Side-chain swaps in a minibinder against an antirestriction protein

Target, an antirestriction protein from Gammaproteobacteria: NSGRNIKMLNGEMHIGIPNVIQITVEIMGAYAYFCPETVSMFVSEYVTDYCNPSVDFYEFEKGHGYFFPSSQRKFNVLNPREETVYTVDADEFGIAITLYTYDCIIHADTSELSPDNLAKSKSDLVKIKQLRDYLYNYAMQNFNSGNLKYITQG

Starting binder: DDDDDDDDANDILISFLEKMWNGEDRFEVMKDAIKAKKDEIEELEKRLEDGDDELKKIIADLDYDYQIAKLALKLYFKHHGVENGDEIYKAL

Predicted structure:
Amino acid sequence: NSGRNIKMLNGEMHIGIPNVIQITVEIMGAYAYFCPETVSMFVSEYVTDYCNPSVDFYEFEKGHGYFFPSSQRKFNVLNPREETVYTVDADEFGIAITLYTYDCIIHADTSELSPDNLAKSKSDLVKIKQLRDYLYNYAMQNFNSGNLKYITQG
Amino acid sequence: DDDDDDDDANDILISFLEKMWNGEDRFEVMKDAIKAKKDEIEELEKRLEDGDDELKKIIADLDYDYQIAKLALKLYFKHHGVENGDEIYKAL
Repeated sequence: NSGRNIKMLNGEMHIGIPNVIQITVEIMGAYAYFCPETVSMFVSEYVTDYCNPSVDFYEFEKGHGYFFPSSQRKFNVLNPREETVYTVDADEFGIAITLYTYDCIIHADTSELSPDNLAKSKSDLVKIKQLRDYLYNYAMQNFNSGNLKYITQG
Repeated sequence: DDDDDDDDANDILISFLEKMWNGEDRFEVMKDAIKAKKDEIEELEKRLEDGDDELKKIIADLDYDYQIAKLALKLYFKHHGVENGDEIYKAL
């Protein structure tokens, strides 16, 4: 039962890559295509002891959730602004990856999209920003906001 | 099975995502998946007849997914410092 969180009992854990794909497509549409790379980018840039992460997806509320590392251990995450390493649990780690992913998507270079695709992208990106803000507020209410605030600002 | 090659936009997106999540050579997997998506769009465009609004919507949705997948590849190029990334992006 190591690493099990009481909050996981009140949501739905989507276990395994096929299910992760299903739920992330439902939540973020075509921009789910970013997720494999952004998870890898976060780990390579901010985590020294976690390679090629295997993730699930925890849905704490319909349409709202975060990646959840299949290993339920502590993670050491670099805050590049303070040049300090913070130890976080699996929930905080997954929230940080997911906020990072949303931020990458929001800042995607859409300048070469056709007018029709650009309009559709703008609509999708508004939804992604709302998803990010909702997850950030959930995280601030339920976890150590100091660690998460510094991790997500990098 | 005779005409089941024409999956809807979500099924096609899910198939490419599975390759991207599971592949060790993410660049080649992404490039191949994007080319395959473009080929599927071109085959559907050959079948398009005037007034087939349903197929037009399917093609437009696939084209959107294809273009967003290319944006994800552009992110990869930036992160990994791929020197000819712009040339590869334009060729796809």

Every structure and effect described here comes from computer modelling of the complex, not from measurement.

Round 1. I14N+Q67E was predicted to be beneficial and became the best design so far. In binder helix 3, Q67 had simply rested against the target's L113. E67 kept that contact and added hydrogen bonds to the target's N117 and the backbone of S114, plausibly because a carboxylate is a good acceptor for NH groups. In helix 1, N14 lay against the target's I21 as isoleucine had. The new bonds are the likelier explanation, but neither swap was tested alone.

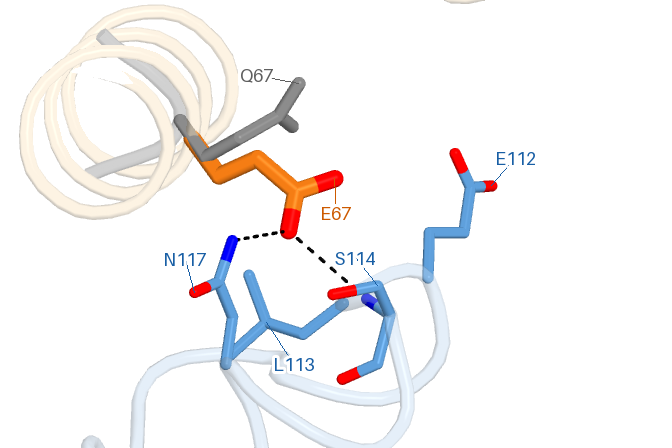
Q67E (old side chain gray, new one orange) beside target residues L113, S114 and N117 (blue). These views use one predicted model apiece and draw its polar contacts as dashes; some don't hold up in repeat predictions, and the text doesn't count them.

Round 2. With F16L+H80S, the binder was predicted to bind more weakly than the round 1 design, which stayed in place. Leucine in helix 1 still met the target's Y33, as phenylalanine had. In helix 3, however, H80 had hydrogen-bonded to the target's E37, and the shorter serine made no lasting contact, which may account for the drop.

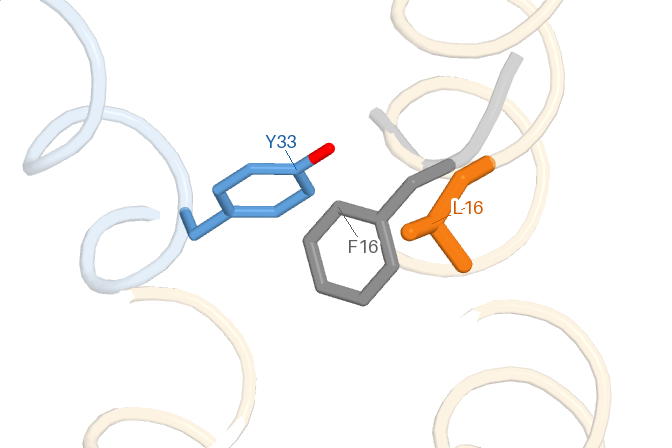
F16L next to the target's Y33.

Round 3. I12K+R26S was predicted to be deleterious and was dropped. From helix 2, R26 had formed a salt bridge with the target's E37 and a hydrogen bond to the backbone of P36. Serine, short and uncharged, only grazed E37. In helix 1, I12 had only a faint contact with the target's Y33 to lose, so the arginine looks like the greater loss.

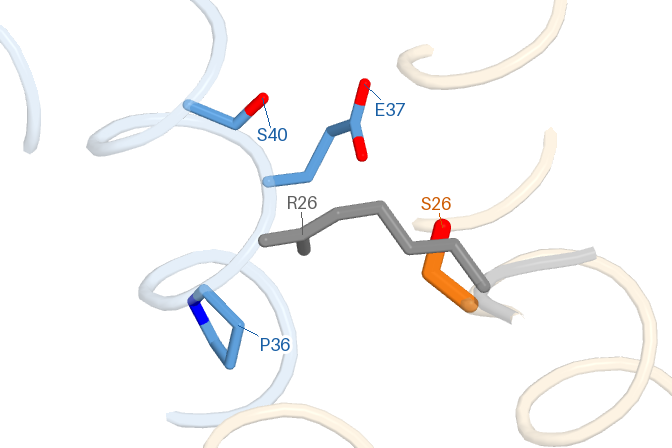
R26S with the target's P36, E37 and S40.

Round 4. The L17V+A60T variant was predicted to bind more weakly and was set aside. In helix 1, L17 had nestled among the target's I21, A32 and P36. Valine kept the first two but traded P36 for Y33, and the binder's W21 lost touch with the target's I17. A shorter, beta-branched side chain may fit this hydrophobic patch less well. In helix 3, T60 lost alanine's marginal contacts with the target's N117 and K120.

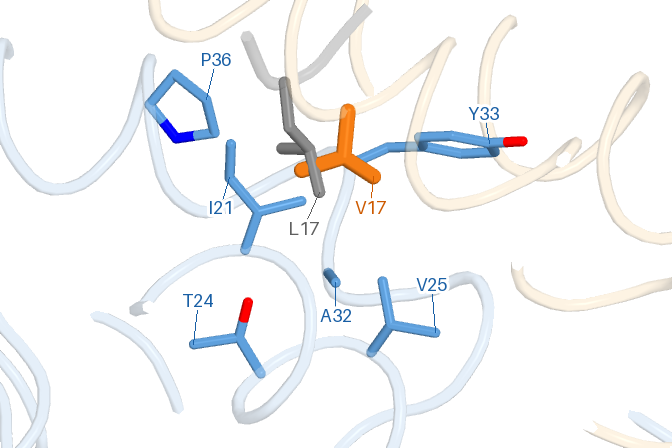
L17V among the target's I21, A32, Y33 and P36.

Round 5. For N22W+K74R, the predicted effect was deleterious, so neither swap was kept. Tryptophan leaned on the target's I17, which N22 had only brushed. In helix 3, arginine preserved K74's salt bridges to the target's D109 and E112 but did not sit as closely against D109. With the charge pairs intact and a hydrophobic contact added, the contacts do not clearly explain the result.

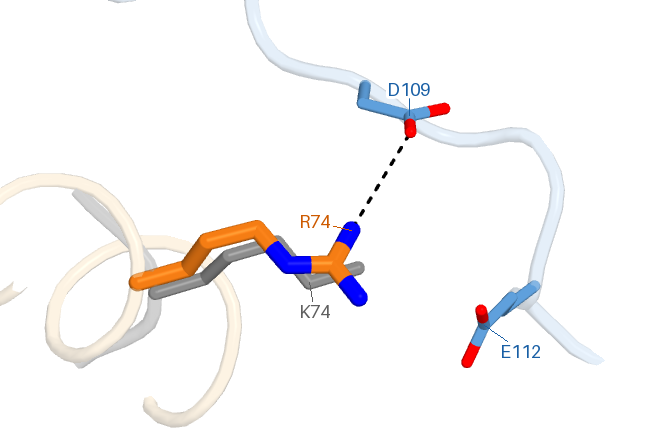
K74R with the target's D109 and E112.

Round 6. L13A+Y76N was predicted to weaken binding and was discarded. L13, in helix 1, had covered the target's V25 and Y33, whereas alanine hardly reached Y33. The binder's F16 also came away from Y33. In helix 3, N76 stayed against the target's E37 like the tyrosine before it and added a hydrogen bond. That bond may have been too little to offset the thinner hydrophobic cover.

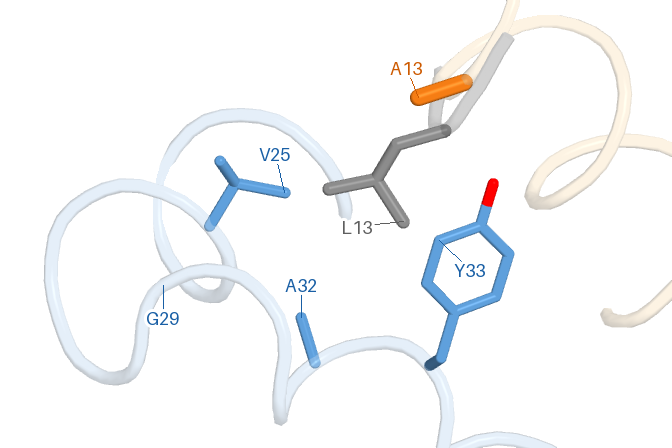
L13A near the target's V25 and Y33.

Round 7. D61W+E67V, both in helix 3, gave a design predicted to bind more weakly, and it went no further. D61 had formed a salt bridge with the target's K120, which tryptophan merely skimmed. Valine still touched the target's L113 and N117, but its side chain could not make glutamate's hydrogen bonds to N117 and the S114 backbone. Either lost polar pairing could have mattered.

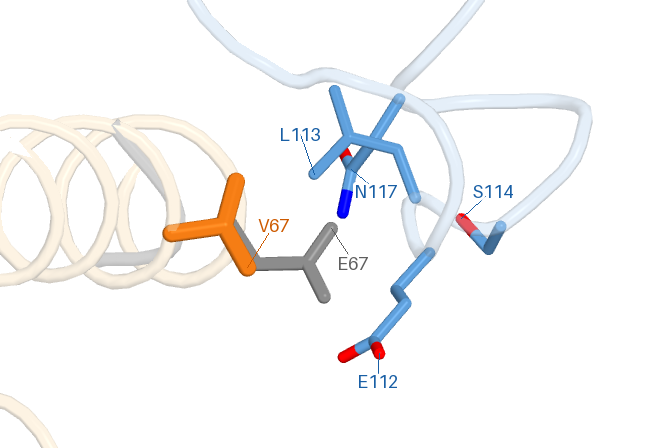
E67V beside the target's L113, S114 and N117.

Round 8. Y64S+I68R, also in helix 3, was predicted to be strongly deleterious and was rejected. Y64 had stretched across the target's A30, N117, K120, S121 and D124, hydrogen-bonding to the last, while serine touched only K120. R68 kept isoleucine's contacts with the target's A30 and Y31 and gained a salt bridge to D124, but the binder's E67 lost its hydrogen bonds. A long, charged side chain may have unsettled this region, though the serine could share the blame.

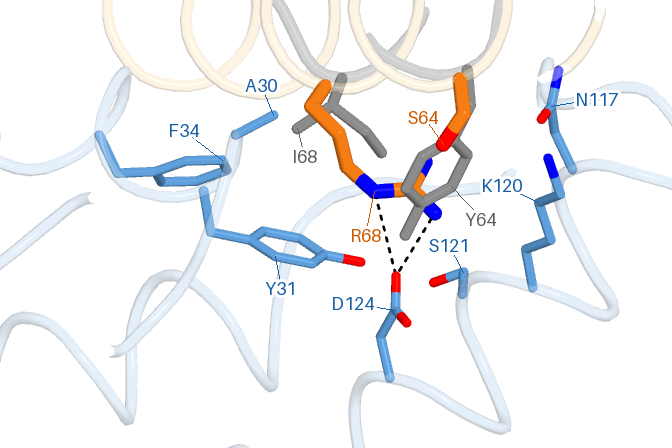
Y64S+I68R with the target's A30, Y31, N117, K120 and D124.

Round 9. F16L+R26H was predicted to be neutral, leaving the best design so far unchanged. Leucine again held the contact with the target's Y33. Histidine gave up arginine's salt bridge and backbone bond, but it lay against the target's P36 and hydrogen-bonded to E37. Set beside round 3, this suggests that position 26 can do without a full charge if it still bonds to E37. It also points toward H80S as the costlier swap in round 2.

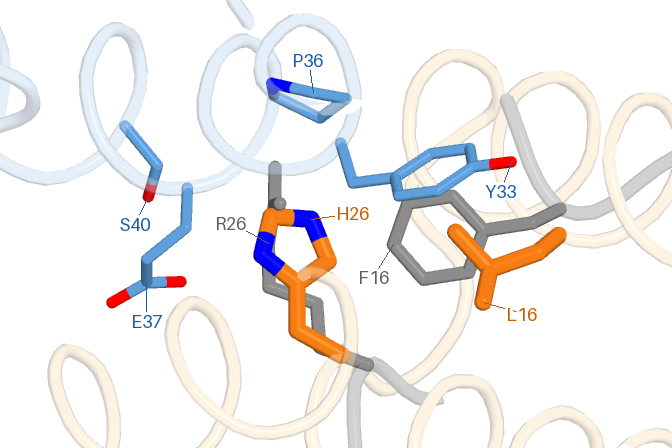
F16L+R26H with the target's Y33, P36 and E37.

Round 10. Weaker binding was predicted for L13A+A72K, which was not kept. This time A13 had no persistent contact with the target. In helix 3, lysine retained A72's contacts with the target's Y33 and F34 and added a hydrogen bond to the Y33 backbone, but the binder's A69 lost Y33. Lysine may crowd a spot suited to alanine, although the missing leucine could be explanation enough.

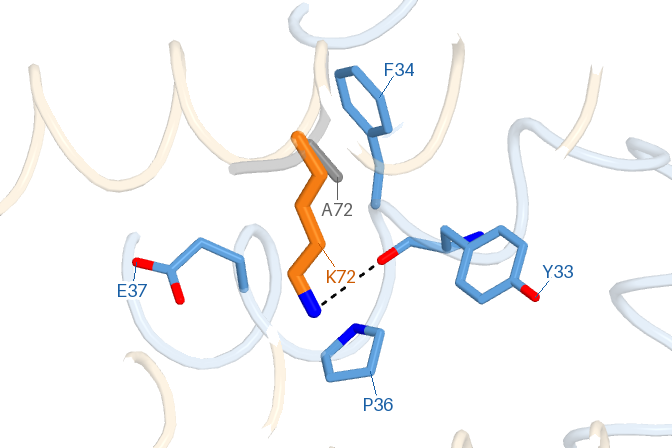
A72K beside the target's Y33 and F34.

Round 11. N10K+N22K was predicted to be deleterious and was dropped. Both helix 1 asparagines had been peripheral, N10 grazing the target's V25 and N22 its I17. K10 made no stable contact, while K22 settled against I17. These small changes leave the outcome largely unexplained, but as in round 5, extra contact with I17 came without a net gain.

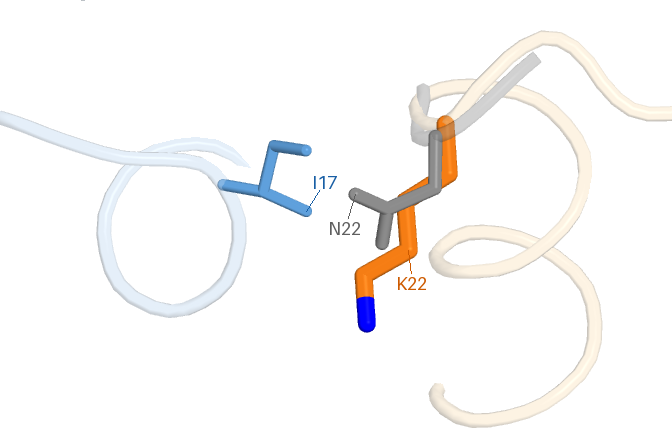
N22K next to the target's I17.

Round 12. The K74F+Y89V design was predicted to bind more weakly, so it was set aside. K74 had paired with the target's acidic D109 and E112, and Y89, in helix 4, had rested on E112. Neither replacement stayed in contact. Purely hydrophobic side chains have little to offer an acidic loop, which probably explains the decline.

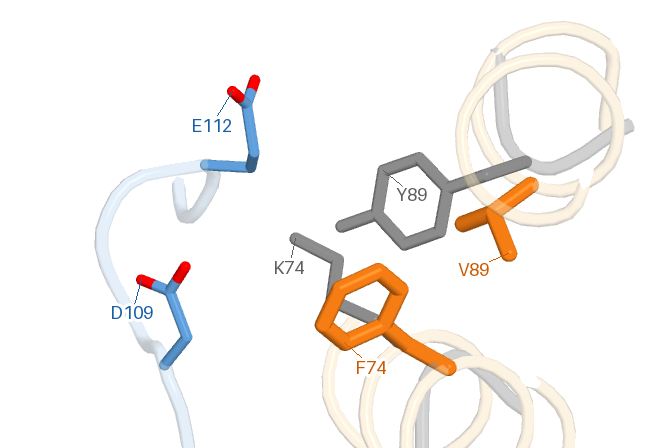
K74F+Y89V with the target's D109 and E112.

Round 13. M20Q+Y76F was predicted to be deleterious and was not carried forward. Glutamine in helix 1 still met the target's P36, and phenylalanine in helix 3 still met its E37, so the contacts offer no clear reason. Possibly a polar amide suits the proline ring less than methionine does, or a ring without a hydroxyl is less comfortable beside glutamate.

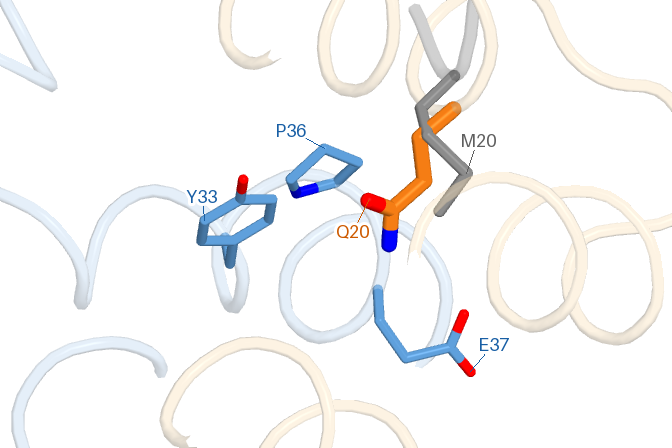
M20Q near the target's Y33, P36 and E37.

Round 14. L13A+M20F was predicted to bind more weakly and was discarded. Phenylalanine took over methionine's contact with the target's P36, while A13 again lost V25 and only skimmed Y33. Rounds 6, 10 and 14 had now paired L13A with different partners and all lost ground, which suggests that leucine's bulk matters, without isolating it.

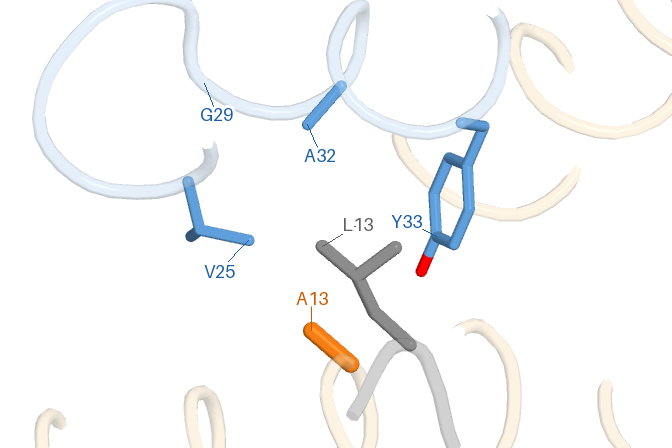
L13A facing the target's V25, A32 and Y33.

Round 15. Y64A+D65E was predicted to be beneficial and became the best design so far, on top of I14N+Q67E. Alanine gave up the tyrosine's broad footprint and its hydrogen bond to the target's D124, keeping only K120. Next along helix 3, D65 had scarcely reached the target's A30 and Y33, whereas the longer glutamate lay against both and hydrogen-bonded to Y33. That reach may explain the gain, perhaps helped by alanine's preference for helices. Since the tyrosine proved dispensable here, its removal alone seems unlikely to explain round 8.

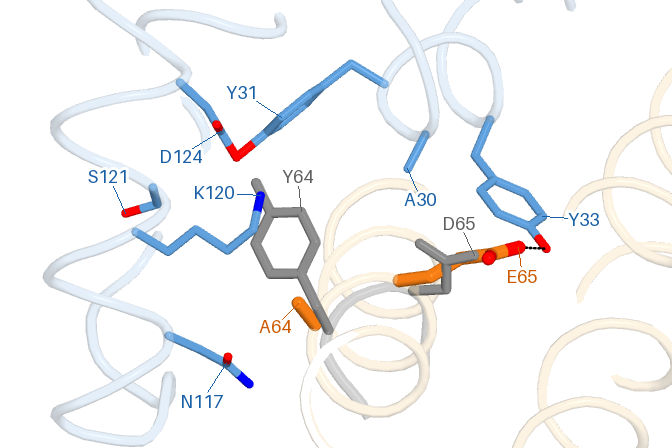
Y64A+D65E with the target's A30, Y33, K120 and D124.

Round 16. N10K+A64Y was predicted to be deleterious relative to the round 15 design and was dropped. The restored tyrosine regained its old contacts, including the hydrogen bond to the target's D124, but the binder's E65 lost A30. Y64 and E65 may compete for that spot. However, K10 again lost asparagine's light touch on the target's V25, and it had also featured in the round 11 decline, so the tyrosine cannot be singled out.

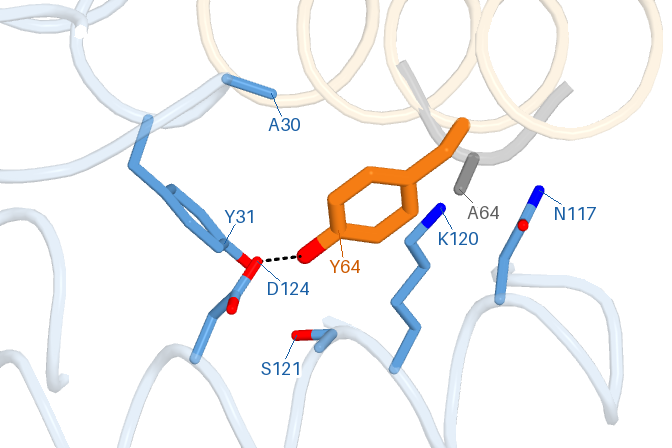
A64Y among the target's A30, N117, K120, S121 and D124.

The best design overall came from round 15 and carried I14N+Y64A+D65E+Q67E. It was predicted to bind much more tightly than the starting binder, and its interface was modelled with confidence.

Final binder: DDDDDDDDANDILNSFLEKMWNGEDRFEVMKDAIKAKKDEIEELEKRLEDGDDELKKIIADLDAEYEIAKLALKLYFKHHGVENGDEIYKAL

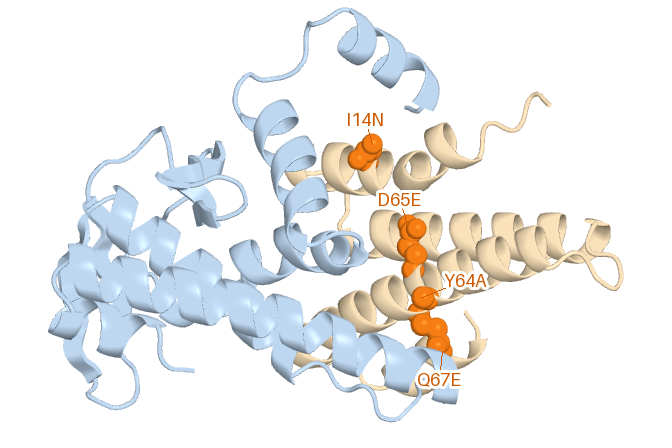
The whole final complex, with the target pale blue, the binder pale orange and the side chains that differ from the start as orange spheres.

The predictions favor hydrophobic cover over the target's surface from I21 to P36, supplied by leucines at binder positions 13 and 17, phenylalanine or leucine at 16, and methionine at 20. The binder's I68, A69, L71, A72 and L75 extend that cover around the target's A30, Y31, Y33 and F34, and W21 sits among its C35, P36, V39, V55 and F67. Of these binder residues, W21, A69, L71 and L75 were never swapped, so their importance rests on contacts alone.

Around that core, the predictions favor well-matched polar groups: glutamate at binder position 67 for the target's N117 and S114 backbone, glutamate at 65 for its Y33, and lysine at 74 for its D109. The target's E37 appears to want hydrogen-bond donors, provided by arginine or histidine at 26 and histidines at 79 and 80. Position 64 can be as small as alanine when paired with E65.

The predictions argue against shrinking binder positions 13 and 17, putting serine at 26 or 80, placing long basic side chains at 68 or 72, and making 67 or 74 hydrophobic. Because every round combined swaps, these preferences are inferences rather than isolated effects.